# Antibody Fv design against a PaaI family thioesterase

Target, a PaaI family thioesterase: MPESVNTETVSNCFGCAPRNPIGLRLVIDEDGTGCTAEFELGADYESFPGVVHGGVVASVLDELLAQAVYRSGRTSAFTSELRVRYAQPMRTGTAYTARAEVTRRDESSVRASGRIRTPDGGLVAVADGVFHLLTDEVLDQAGDRLPDSLVQALRASNRP

Starting Fv, numbered sequentially along each chain: VH: QVKLVESGGGVVQPGRSLRLSCEASGFTFSKYPMHWVRQAPGKGLEWVAVISAKGRFKYYADSVKGRFTISRDNSKNTVFMQMDSLRAEDTAVYYCHRIASFEGIIIDYWGQGTLVTVSS VL: DIQMTQSPSTLSASVGDRVTITCRASQFILDDLAWYQQKPGKAPKLLIYKASNLQSGVPSRFSGSGSETHFTLTISSLQPDDVATYYCQENDLLFLTFGQGTKVEIK

All structures and binding effects described here are computed, not measured.

1. Following heavy S52L, the complex shows improved predicted binding over the starting design. The serine, in CDR-H2, has no stable contact with the target, whereas leucine rests against target T36 on a strand. Heavy Y59 also gains a hydrogen bond to target E38. The added nonpolar contact probably outweighs the losses, which include the salt bridge from heavy K54 to target D29. This design becomes the reference.

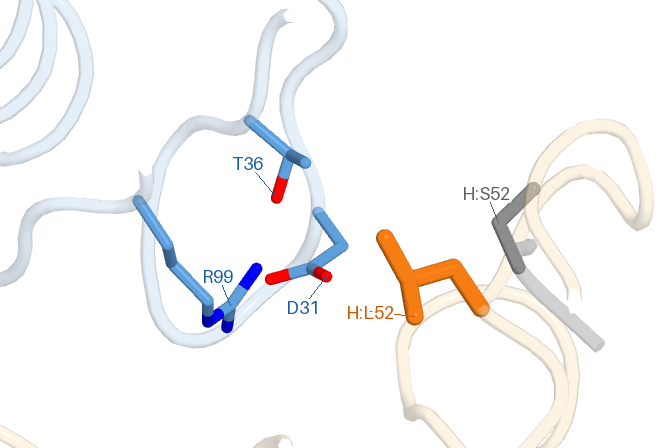
Heavy S52L with target D31, T36 and R99, showing the old side chain in gray, the new one in orange and target residues in blue. Each close-up shows one of several predicted models, with close polar atoms joined by dashes; the description keeps to bonds found in a majority of the models.

2. Predicted binding, given heavy K54Q, drops. In the reference, this CDR-H2 lysine only grazes target E30, and glutamine sits just as loosely by target D29 and E30. Removing a positive charge near these acids may matter, but such faint contacts do not settle the cause. The reference stands.

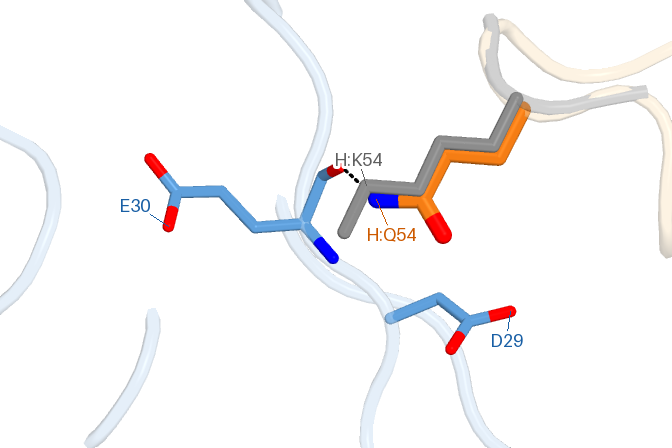
Heavy K54Q beside target D29 and E30.

3. With heavy K54I and heavy F57L, computed binding stays about where it was. Within CDR-H2, isoleucine picks up contact with target D29, while the leucine at heavy 57 gives up that residue and keeps target T36 and E38. Heavy Y59 loses its hydrogen bond to target E38. Gains and losses may cancel, and the pair is not kept.

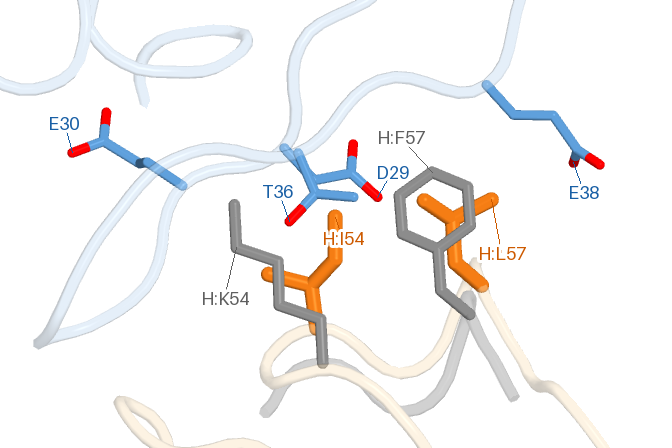
Heavy K54I and F57L with target D29, E30, T36 and E38.

4. Following light F95S, the modelled complex shows greatly impaired binding. The CDR-L3 phenylalanine lies against target R117 and G121, and serine holds no lasting contact. An aromatic ring suits the flat surfaces offered by arginine and glycine, so uncovering them is the likely cost, despite new packing by light D92 and L94. The reference keeps phenylalanine.

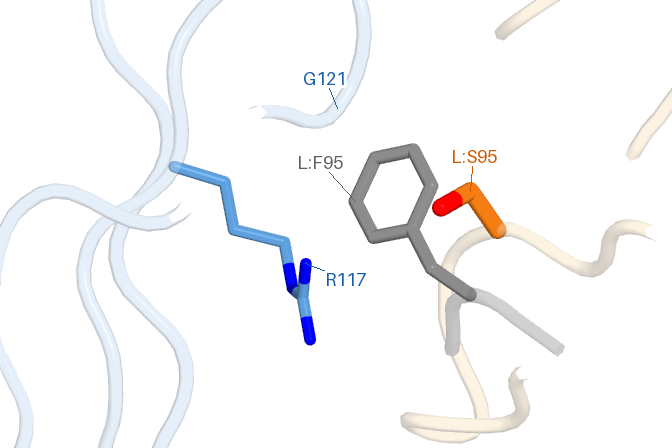
Light F95S with target R117 and G121.

5. Expected binding, given light D32Q, drops sharply. The CDR-L1 aspartate forms a salt bridge with target R115, while neutral glutamine merely brushes target L123 and V126. Heavy E103 also loses its salt bridge to target R105, and heavy G104 gains a backbone hydrogen bond to target T103. This suggests that the original charge pair helps position the whole Fv. The change is discarded.

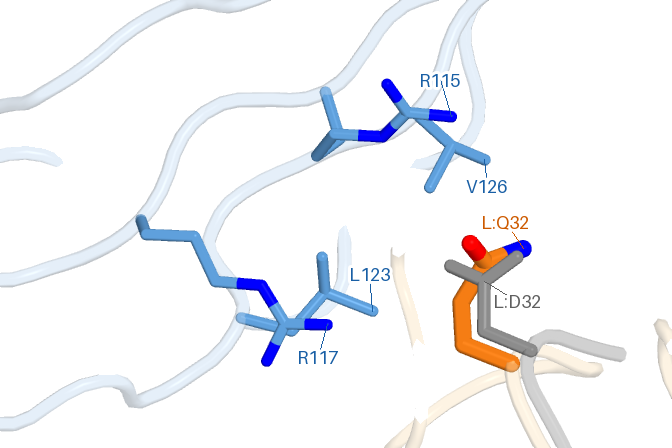
Light D32Q with target R115, R117, L123 and V126, the old binder superposed on the new pose.

6. With heavy Y59T and light L30W, predicted binding goes far down. The CDR-H2 tyrosine hydrogen-bonds to target E38 and T97, but the shorter threonine only skims target P119. In CDR-L1, tryptophan retains leucine's contact with target V126 and adds target R85, which loses its salt bridge to light E68. Lost reach, added bulk or both could be responsible. Neither change is kept.

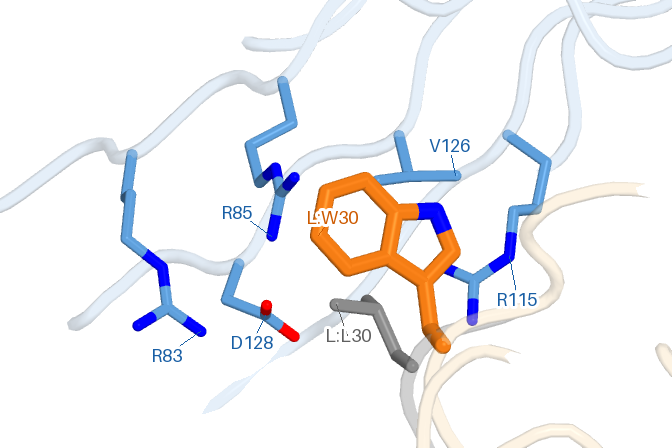
Light L30W among target R83, R85, R115, V126 and D128.

7. Following light D92F and light L94F, the complex shows severely impaired computed binding. In the reference CDR-L3, the aspartate pairs with target R115 and R117, and the leucine leans on target R99. The variant cannot be placed reliably on the target, so its contacts are unknown. Trading an acid for a bulky ring beside arginines is a plausible cause, but the changes are not separated. The reference holds.

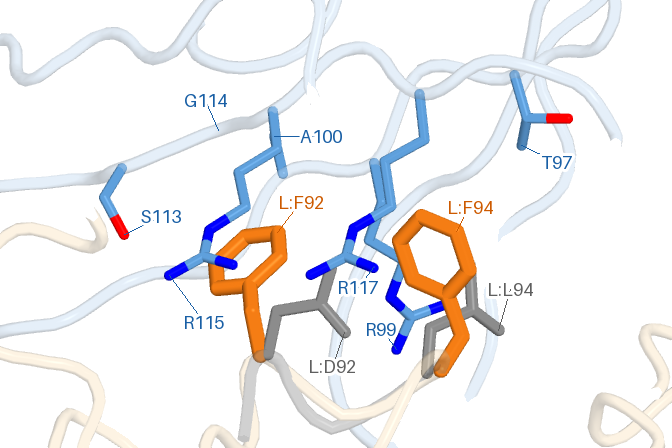
Light D92F and L94F with target residues including R99, R115 and R117.

8. Modelled binding, given heavy L52N, falls. Asparagine is close to leucine in size but polar, and it fails to maintain the contact with target T36, as does heavy F57 in this variant. The salt bridge from heavy K54 to target D29 returns without making up the difference. As in step 1, the site appears to prefer nonpolar packing, and leucine stays.

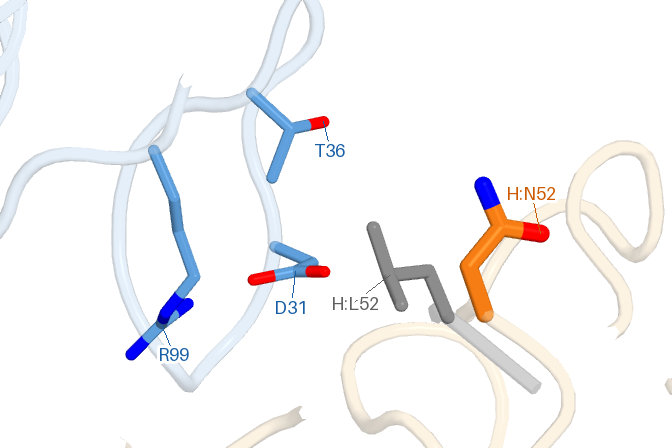
Heavy L52N with target D31, T36 and R99.

9. With heavy F57L and light N91D, predicted binding goes up. Leucine keeps phenylalanine's contacts with target T36 and E38 but leaves target D29. Light 91, in CDR-L3, makes no persistent target contact as either residue, though light Q27 now packs against target L123 and light D92 against target R117. The extra negative charge might suit this arginine-rich face or adjust the loop. However, heavy F57L has a different partner in step 3, so neither change can be credited alone. Both join heavy S52L in the new reference.

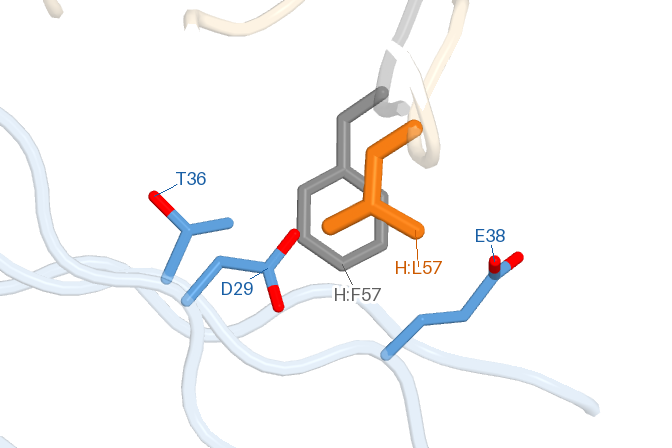
Heavy F57L with target D29, T36 and E38.

10. Following heavy P33S, the complex shows essentially unchanged computed binding. The CDR-H1 proline sits against target D31, and serine hydrogen-bonds to it instead, while heavy Y32 loses touch with target T33. The exchange looks roughly even, and the reference retains proline.

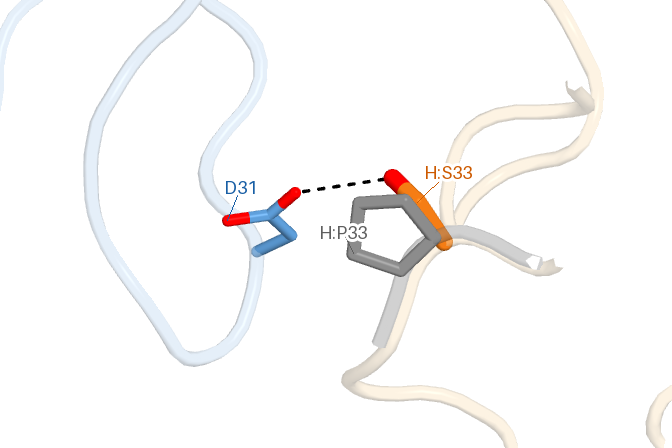
Heavy P33S next to target D31.

11. Expected binding, given heavy L57E and light F28Y, drops steeply. Glutamate puts a negative charge close to target E38, and both heavy 57 and heavy L52 come away from target T36. In CDR-L1, tyrosine keeps target R85 but exchanges target A87 and L123 for contact with V126 and a hydrogen bond to D128. Charge repulsion is a reasonable suspect, although the shifted ring may contribute. The pair is set aside.

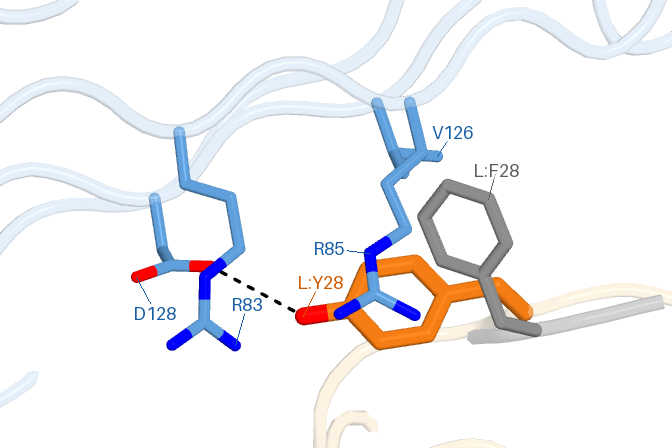
Light F28Y with target R83, R85, V126 and D128, the old binder superposed on the new pose.

12. With heavy F102I, predicted binding more or less stays put. The CDR-H3 phenylalanine has no consistent target contact, and isoleucine scarcely reaches target T33. Target E101 loses its hydrogen bond from heavy S101 and its salt bridge from light K50, which suggests that these links add little on balance. The reference is unchanged.

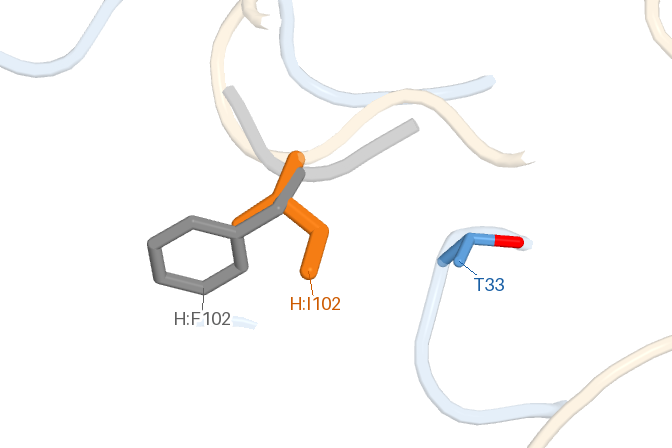
Heavy F102I near target T33.

13. Following light D92G, the modelled complex shows impaired binding. The aspartate lies against target R115 and R117 and forms a salt bridge with the latter. Glycine offers only a backbone hydrogen bond to target R117, probably a poor substitute for a charged side chain. The links to target E101 also disappear, as does the contact of light F28 with target L123. Aspartate stays.

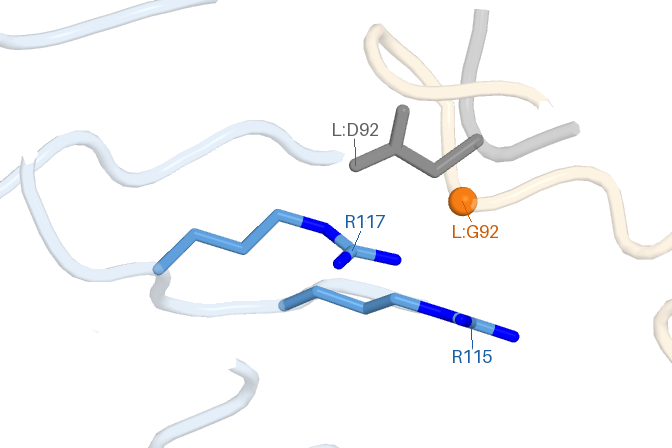
Light D92G with target R115 and R117.

14. Computed binding, given light D92T and light F95V, drops by a wide margin. Threonine touches and hydrogen-bonds to target R117 but cannot replace the salt bridge, and valine loses the ring's contacts with target R117 and G121. Steps 4 and 13 suggest that both positions matter, though their shares here are unknown. Neither change is adopted.

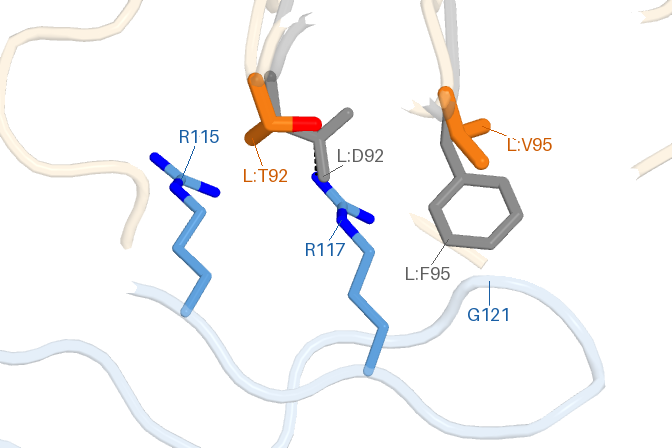
Light D92T and F95V with target R115, R117 and G121.

15. With heavy L52F and heavy Y59H, predicted binding goes down. Phenylalanine keeps the contact with target T36 and extends to target R99, while histidine preserves tyrosine's packing and hydrogen bond with target T97. Light D92 stops packing against target R117, but the contacts at the changed positions do not explain the decline. The reference remains.

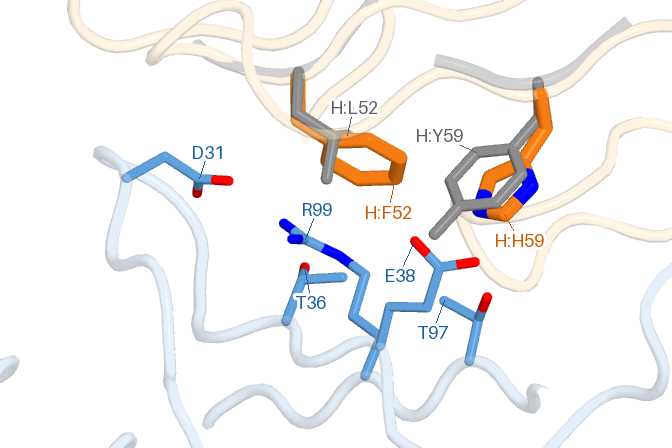
Heavy L52F and Y59H with target D31, T36, E38, T97 and R99.

The best design overall comes from step 9 and carries heavy S52L, heavy F57L and light N91D. It is predicted to bind far better than the start, with moderate confidence in the modelled interface.

Final design: VH: QVKLVESGGGVVQPGRSLRLSCEASGFTFSKYPMHWVRQAPGKGLEWVAVILAKGRLKYYADSVKGRFTISRDNSKNTVFMQMDSLRAEDTAVYYCHRIASFEGIIIDYWGQGTLVTVSS VL: DIQMTQSPSTLSASVGDRVTITCRASQFILDDLAWYQQKPGKAPKLLIYKASNLQSGVPSRFSGSGSETHFTLTISSLQPDDVATYYCQEDDLLFLTFGQGTKVEIK

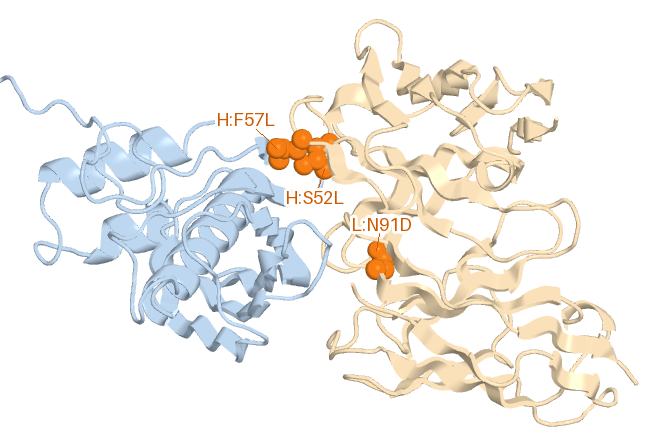
The whole final complex, with the target in pale blue, the binder in pale orange and side chains that differ from the start as orange spheres.

On the light chain, the predictions favor acids facing the target's strand arginines, above all light D32 at target R115 and light D92 at target R117. They also favor a large ring at light 95, covering target R117 and G121. Light E68, light E90 and heavy E103 form further salt bridges to arginines, but no step changes them.

On the heavy chain, the predictions favor a medium-sized nonpolar side chain at position 52, with leucine resting on target T36. The best design also has heavy L57 beside it, heavy Y59 reaching target T97, nonpolar light F28 and L30, and light D91, all supported only by paired changes. The main things to avoid are neutralizing light 32 or 92, shrinking light 95 and making heavy 52 polar. Less certainly, the predictions also disfavor an acid at heavy 57, next to target E38.